Mutating an antibody against a MazG domain protein

The antibody covers an acidic surface of helices and a connecting loop on a MazG nucleotide pyrophosphohydrolase domain-containing protein from unclassified Nocardioides. Every structure and outcome here comes from prediction, and none has been measured.

Target: MSMTLSEMQARGLEIAAKYDELNLAQRGRTWTRAETLMGFVGDVGDLAQLAMAADGVRSDFGTPEETHDALAHELADCLWAVLVLAERYEVDIEAAYGDAMAEIEQRLAP

Starting antibody variable domains: VH: EVQLQESGTELVKPGASVKISCKASGYTFTYVFMHWVKQRPEQGLEWIGYIYGATGKTKYNEKFKVKATLTADQSSSTAYMQLNSLTSEDSAVYFCKRQNPLVSLFDYWGQGTTLTVSS VL: DIELTQSPSSLSASLGGKVTITCKASQDIKKRVGWYQHKPGKGPRLLIHYAYDLLPGIPSRFRGSGSGRDYSFSISNLEGGDIATYYCLQYYTTHTFGGGTKLEIK

The two are predicted to dock like this:
């Protein structure tokens, strides 16, 4: 049974709230949305390295199965980051995605 | 820097069970494969298995899949290995080691836990 | 399971010399070979991964090579600090250590 985008976002925001609690307890503050964005840039870099390893463009640091599992996790992290950023920048991500895809489909129509 | 701290030396009786811990200091526990390796002086190194911090997925060397159970606690950044039905063959030094698929220097090892199974 | 046959089981060599250790897999392991140095009282230390990629800080006198089933590891200009047991590791399907090679220097 698959999750909707809304369900994935709600789950991701619960996890983000737990990280906020941890940061508040340990550091007396939470991350700003700009800091969250910088974390996402790091996740994209990690994704690129794992994708290159999976494609044989760079050497693996584990078995192919381990590389694939790490790649899958990193893709999930990137999705999580985008969903959290959408909330923090007050974007309705499902609506924005739908509008973007409709525009692209129209542009590509014969 | 990541440091791995294992639980201390264990002296146990045959037939008992023991649970060895490996505590990671640092924020990277989620993204790593935590491995366990057995060392006996004349037998060299044997890979036991791993647990993936991100998902809890485990993989075992077939030789150890009944003997060992690997678990992890995300909240304390600690990996555990339980060894069951101990015999003298289980007397060894046990290392945990970190594997991070993202960095070339992925190989941090704990200090080793010496297990002695005495009759 | 992949078998990994490491040869020789022991070596004796002179300071400044060169030694070569080999590792043969029961199947093609697509260069997923690591080489470890293990000294008594310490945890193993990874020197080389992916058959020939040196880890940061490892001197170029350590060298790895090979493909398919057949892999080699060499140490040139041997130093007293190289006294150790060396292991190959395959990581193509699960993980398997070779039997080890004990290096002594006269």
């Amino acid at each position: 049974m698959s999750m909707t985008l809304s369900e994935m976002q709600a789950r991701g925001l619960e996890i983000a709230a737990k990280y906020d609690e941890l940061n508040l307890a340990q550091r007396g503050r939470t991350w700003t949305r700009a800091e969250t964005l910088m974390g996402f840039v790091g996740d994209v870099g990690d994704l690129a390295q794992l994708a290159m390893a999976a494609d044989g463009v760079r050497s693996d640091f584990g078995t192919p199965e381990e590389t694939h599992d790490a790649l899958a996790h990193e893709l999930a992290d990137c999705l999580w980051a985008v969903l959290v950023l959408a909330e923090r920048y007050e974007v309705d991500i499902e609506a924005a995605y739908g509008d973007a895809m409709a525009e692209i489909e129209q542009r590509l129509a014969p | 820097e990541v440091q791995l701290q294992e639980s201390g030396t264990e002296l146990v009786k045959p037939g008992a069970s023991v649970k060895i811990s490996c505590k990671a200091s640092g924020y990277t526990f989620t993204y790593v494969f935590m491995h366990w390796v057995k060392q006996r002086p004349e037998q060299g190194l044997e890979w036991i298995g791993y647990i993936y911090g991100a998902t809890g997925k485990t993989k075992y060397n077939e030789k150890f899949k009944v003997k060992a159970t690997l678990t992890a606690d995300q909240s304390s950044s600690t990996a555990y290995m339980q060894l069951n039905s101990l015999t003298s063959e289980d007397s060894a030094v046990y290392f945990c080691k970190r594997q991070n698929p993202l960095v070339s220097l992925f190989d941090y090892w704990g200090q080793g836990t010496t297990l002695t199974v005495s009759s | 399971d992949i078998e990994l046959t490491q040869s020789p089981s022991s070596l004796s060599a002179s300071l400044g010399g060169k030694v070569t250790i080999t590792c043969k897999a029961s199947q093609d392991i697509k260069k997923r070979v690591g080489w470890y140095q293990h000294k008594p009282g310490k945890g193993p230390r990874l020197l080389i991964h992916y058959a020939y990629d040196l880890l940061p800080g490892i001197p170029s006198r350590f060298r790895g090579s090979g493909s398919g089933r057949d892999y080699s590891f060499s140490i040139s200009n041997l130093e007293g600090g190289d006294i150790a047991t060396y292991y190959c590791l395959q990581y193509y399907t699960t993980h398997t250590f070779g039997g080890g090679t004990k290096l002594e220097i006269k």

Numbering is sequential along each chain. Residues belong to the target unless assigned to an antibody chain. Each round is compared with the baseline, the best design so far.

1. What follows from changing heavy-chain H to Y at position 35 and A to F at 54, with light-chain Y to L at 92 and T to H at 94? The originals respectively graze E66, pack against H73, pack against P64 and graze T63. The variant scores below the baseline. Heavy-chain Y35 gains a hydrogen bond to E66, but light-chain H95 loses its own, suggesting an unhelpful trade.

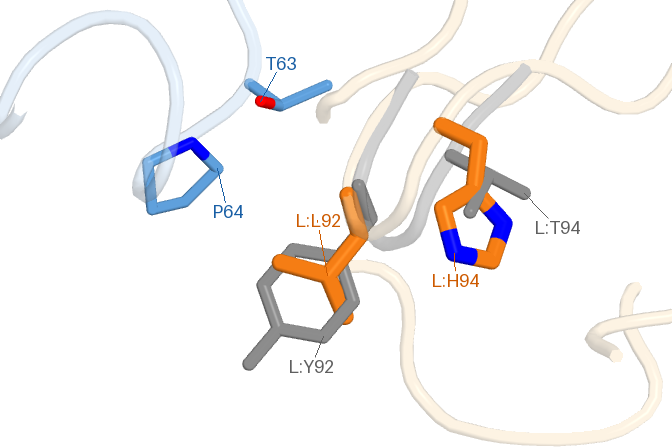
Light-chain Y to L at 92 and T to H at 94 near T63 and P64, with old side chains gray, new ones orange and target residues blue. Throughout, dashed lines are the polar contacts of just the one model drawn; the text goes by what most predictions agree on, which may be fewer bonds.

2. What about heavy-chain F to Y at position 33, Y to N at 50 and F to N at 106, with light-chain Y to P at 92? The first two originals rest on E66, the third has no steady contact, and the last meets P64. This design scores far below the baseline. No reliable binding pose emerges; removing so much aromatic surface may be responsible.

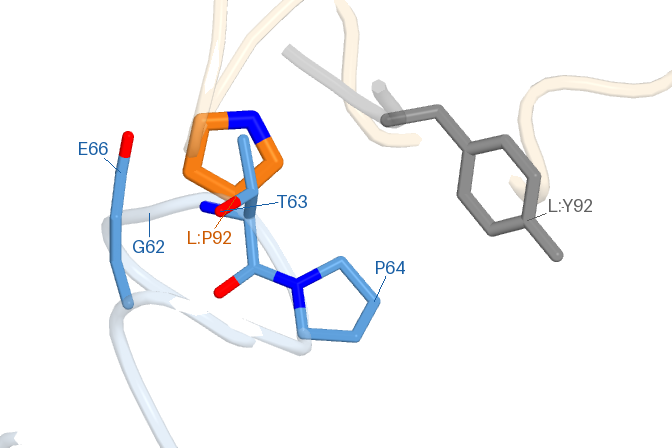
Light-chain Y to P at 92, overlaid on the earlier pose, near G62, T63, P64 and E66.

3. How does the heavy chain take Y to H at position 31, G to L at 56 and L to G at 105? Only heavy-chain Y31 has steady contacts, packing against H73 and hydrogen-bonding to D77. The result scores above the baseline and replaces it. Heavy-chain H31 merely brushes H73, E74 and D77, and the other two still make no steady contact, leaving the gain unexplained.

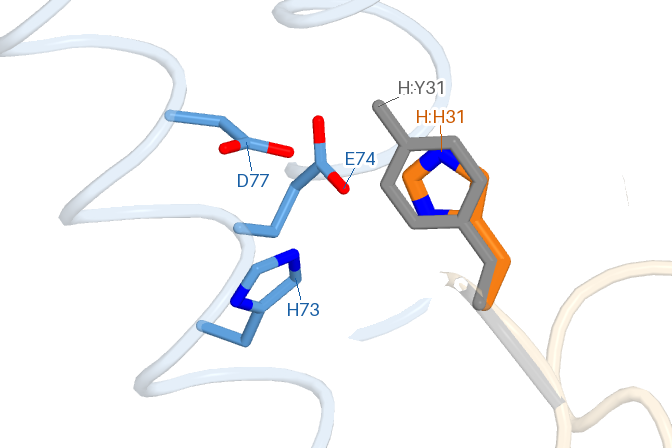
Heavy-chain Y to H at 31 near H73, E74 and D77.

4. What comes of heavy-chain H to F at position 31, F to V at 33 and L to I at 102? The first skims H73, E74 and D77, the second lies against E66, and the third against D46 and L50. The combination scores far below the baseline. Its placement is uncertain, so contacts cannot identify a cause.

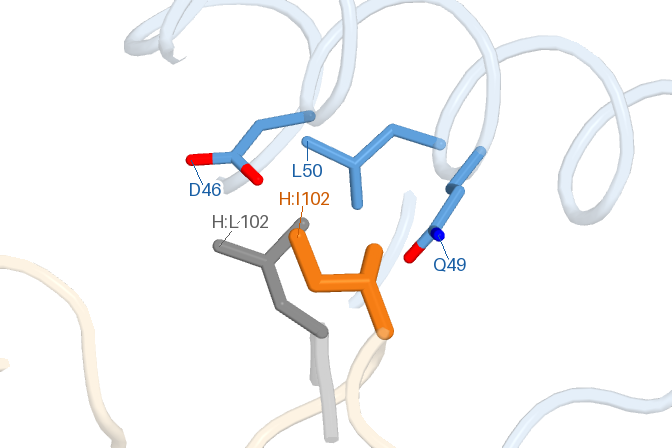
Heavy-chain L to I at 102 near D46, Q49 and L50.

5. What happens with heavy-chain T to K at position 30 and Q to L at 99, plus light-chain D to E at 53 and H to Y at 95? Heavy-chain T30 grazes H73, light-chain D53 hydrogen-bonds to S59, and the other two hydrogen-bond to E66. Scoring above the baseline, this design carries all four mutations forward. Heavy-chain K30 forms a salt bridge with D77, and heavy-chain L99 packs against F61. Light-chain E53 and Y95 preserve their hydrogen bonds, the latter also packing against T63 and E66, while heavy-chain H35 gains a bond to E66. Charge pairing and hydrophobic contact plausibly help, though no mutation is isolated.

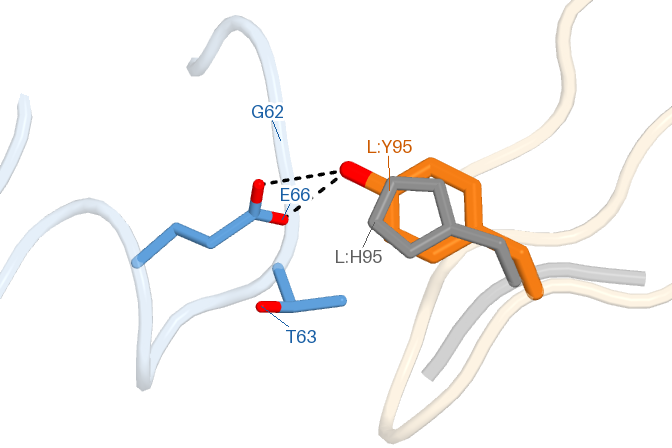
Light-chain H to Y at 95 near G62, T63 and E66.

6. Where do heavy-chain A to L at position 54, L to F at 99 and F to L at 106 lead? The first original touches H73, and the others F61. They score below the baseline. Heavy-chain F99 spreads across F61, G62 and E66, but heavy-chain L106 and P101 lose F61, perhaps outweighing that broader contact.

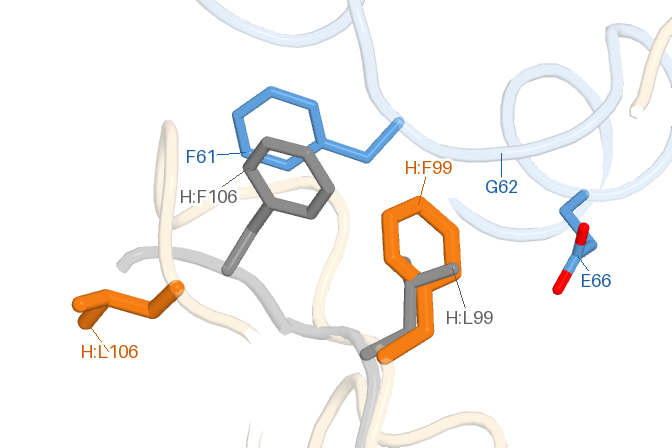
Heavy-chain L to F at 99 and F to L at 106 near F61, G62 and E66.

7. What about heavy-chain Y to I at position 50 and F to I at 106, with light-chain Y to S at 91 and T to D at 93? These respectively meet E66, F61, G62 and, faintly, T63. The variant scores far below the baseline. Heavy-chain I50 retains E66, but heavy-chain I106 and light-chain D93 lack steady contacts, and light-chain S91 only skims the loop. Smaller side chains probably cradle it less well.

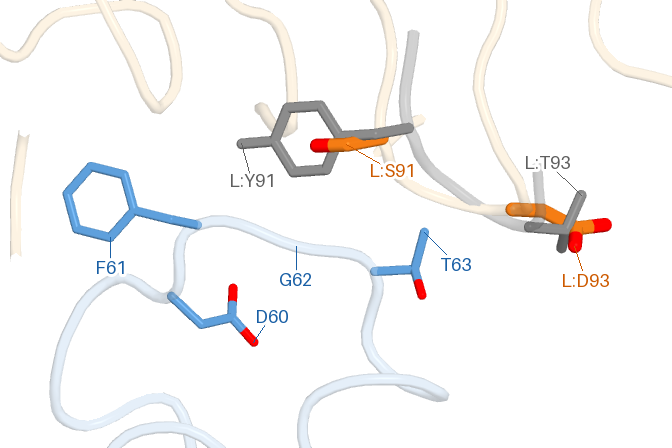
Light-chain Y to S at 91 and T to D at 93 near D60, F61, G62 and T63.

8. How do heavy-chain F to I at position 33, Y to R at 52 and L to R at 102 fare? The first covers E66 and A70; the second D69, A70 and H73; the third D46, Q49 and L50. Together they score far below the baseline. Heavy-chain R102 gains a salt bridge to E74, but heavy-chain R52 hardly reaches D69, and heavy-chain K57 loses its bridges to E65 and D69. Added positive charge apparently cannot offset these losses.

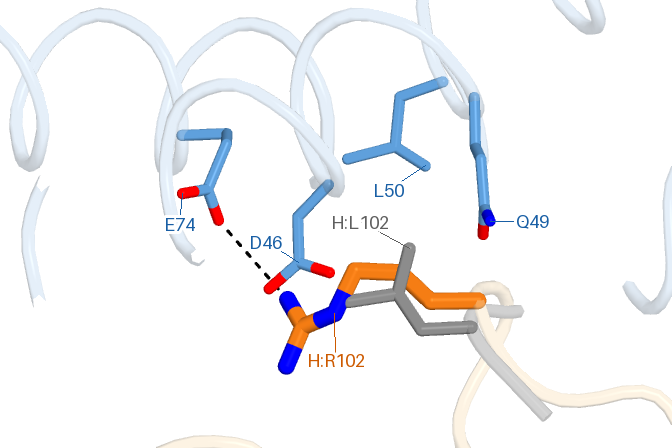
Heavy-chain L to R at 102 near D46, Q49, L50 and E74.

9. What results from heavy-chain F to G at position 33 and K to R at 57, with light-chain R to Y at 32? The first rests on E66 and A70, the second pairs with E65 and D69, and the third with D60. The design scores far below the baseline. Heavy-chain G33 loses contact, heavy-chain R57 bridges only D69, and light-chain Y32 offers D60 a neutral hydrogen bond. Both packing and charge pairing appear to suffer.

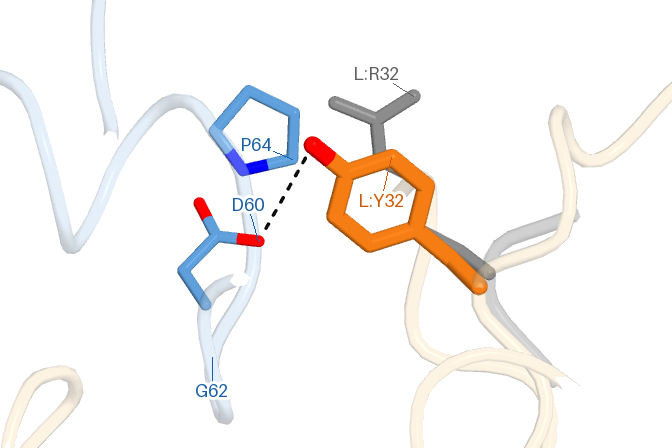
Light-chain R to Y at 32 near D60, G62 and P64.

10. What about heavy-chain Y to S at position 27 and F to Y at 33, with light-chain T to Y at 94 and Y to H at 95? Heavy-chain Y27 lacks steady contact, and heavy-chain F33 covers E66 and A70. Light-chain T94 grazes T63, while light-chain Y95 engages T63 and E66. This set scores far below the baseline. Heavy-chain Y33 hydrogen-bonds to the E66 backbone but leaves A70, and heavy-chain Y52 loses D69 and H73. The added hydroxyl may disturb the fit.

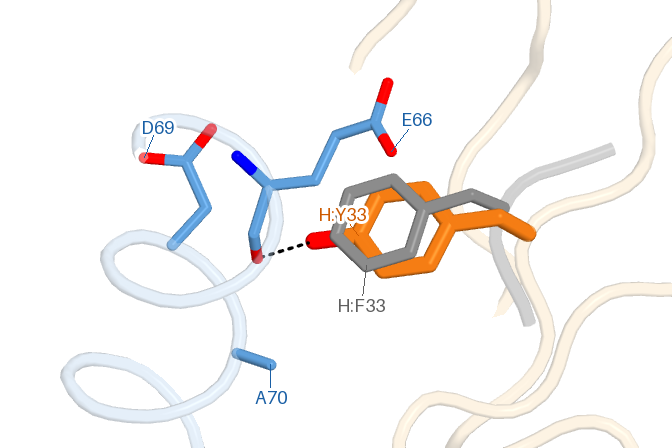
Heavy-chain F to Y at 33 near E66, D69 and A70.

11. What follows heavy-chain H to R at position 35 and L to N at 102, plus light-chain E to L at 53 and Y to L at 91? The first and third originals hydrogen-bond to E66 and S59; the second covers D46, Q49 and L50, and the last G62. Their replacements score far below the baseline. Without a trustworthy pose, the cause stays unclear.

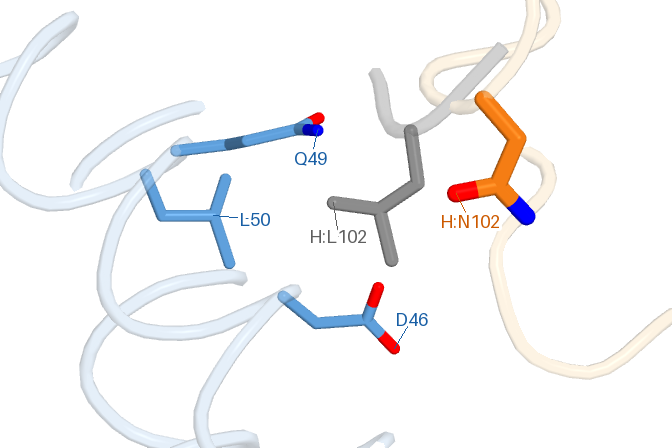
Heavy-chain L to N at 102 near D46, Q49 and L50.

12. How does the heavy chain respond to H to R at position 35, A to Y at 54 and L to Y at 99? The originals contact E66, H73 and F61 respectively. It scores far below the baseline. Yet heavy-chain R35 forms a salt bridge with E66, and the new tyrosines hydrogen-bond to H73, D60 and the G62 backbone. Their bulk may displace neighbors, since heavy-chain F33, Y52 and P101 all lose packing.

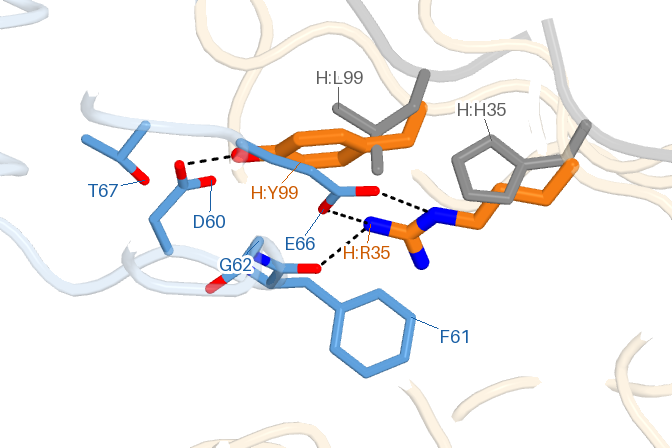
Heavy-chain L to Y at 99 and H to R at 35 near D60, F61, G62, E66 and T67.

13. What comes of heavy-chain F to L at position 33 and Y to N at 52, with light-chain Y to P at 95? These rings together span T63, E66, D69, A70 and H73. The variant scores far below the baseline. Heavy-chain L33 keeps only E66, the other two lose steady contact, and heavy-chain K57's salt bridges disappear. The rings likely help seat the helix.

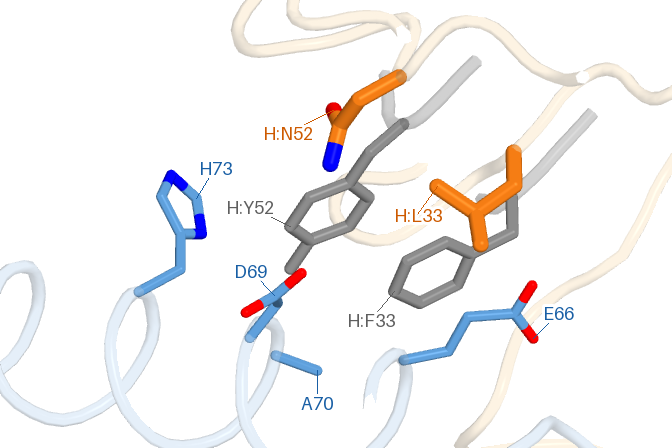
Heavy-chain F to L at 33 and Y to N at 52 near E66, D69, A70 and H73.

14. What about heavy-chain Y to T at position 52, T to S at 55 and L to G at 102? The first covers D69, A70 and H73, the second grazes H73, and the third covers D46, Q49 and L50. This combination scores far below the baseline. Heavy-chain T52 and S55 make no steady contact, and heavy-chain G102 just brushes Q49 and L50, probably leaving both helices poorly covered.

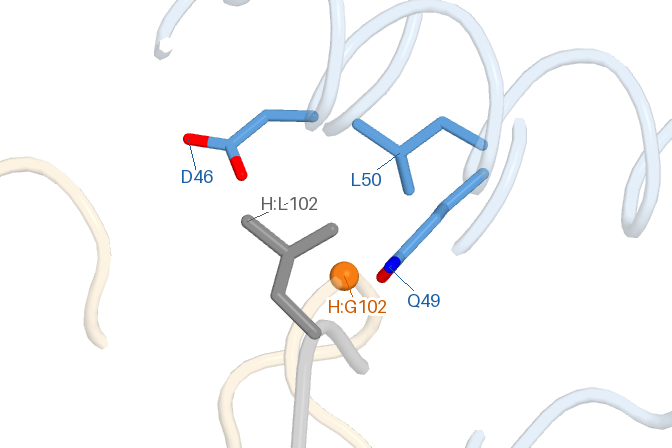
Heavy-chain L to G at 102 near D46, Q49 and L50.

15. Where do heavy-chain H to F at position 31 and A to K at 54, with light-chain E to F at 53, lead? The originals respectively skim D46 and E74, touch H73, and hydrogen-bond to S59. The result scores far below the baseline. The replacements pack against E74, H73 and S59, but the S59 hydrogen bond is gone, and heavy-chain P101 and F106 lose F61. A looser hold on the loop may explain the drop.

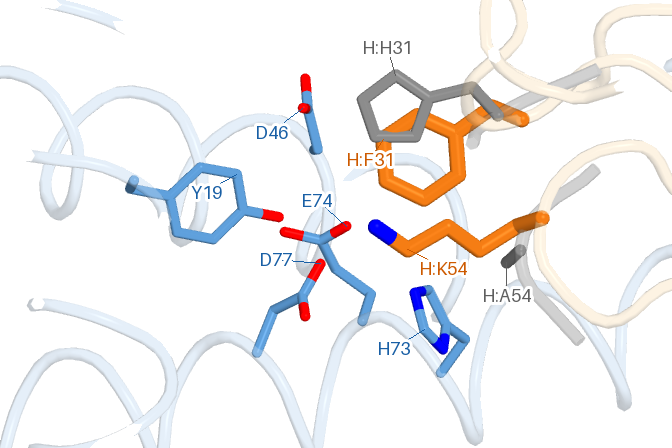
Heavy-chain H to F at 31 and A to K at 54 near Y19, D46, H73, E74 and D77.

The best design comes from round 5 and includes round 3's mutations. It scores above the start, with moderate confidence in its predicted interface.

Final sequences: VH: EVQLQESGTELVKPGASVKISCKASGYTFKHVFMHWVKQRPEQGLEWIGYIYGATLKTKYNEKFKVKATLTADQSSSTAYMQLNSLTSEDSAVYFCKRLNPLVSGFDYWGQGTTLTVSS VL: DIELTQSPSSLSASLGGKVTITCKASQDIKKRVGWYQHKPGKGPRLLIHYAYELLPGIPSRFRGSGSGRDYSFSISNLEGGDIATYYCLQYYTTYTFGGGTKLEIK

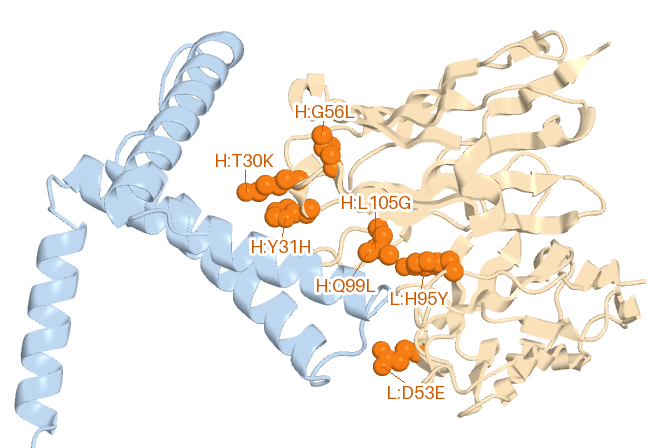
The final complex, with the target pale blue, the antibody pale orange and side chains differing from the start as orange spheres.

What does this target want? Mutations come in groups, so individual preferences are inferences. The predictions favor aromatic heavy-chain F33, Y50 and Y52 along the E66–H73 helix, and hydrophobic heavy-chain L99, P101 and F106 around F61, with heavy-chain L102 against L50 and light-chain Y91 against G62. They favor positive heavy-chain K30, K57 and K59 and light-chain R32 opposite D77, D69, E65 and D60. Hydrogen bonds run from heavy-chain H35 and light-chain Y95 to E66, and from light-chain E53 to S59.

The predictions discourage replacing heavy-chain F33 or L102, removing the contacting rings, and enlarging heavy-chain H35, A54 or L99. Even on this acidic surface, a new salt bridge does not appear to repay the loss of established contacts.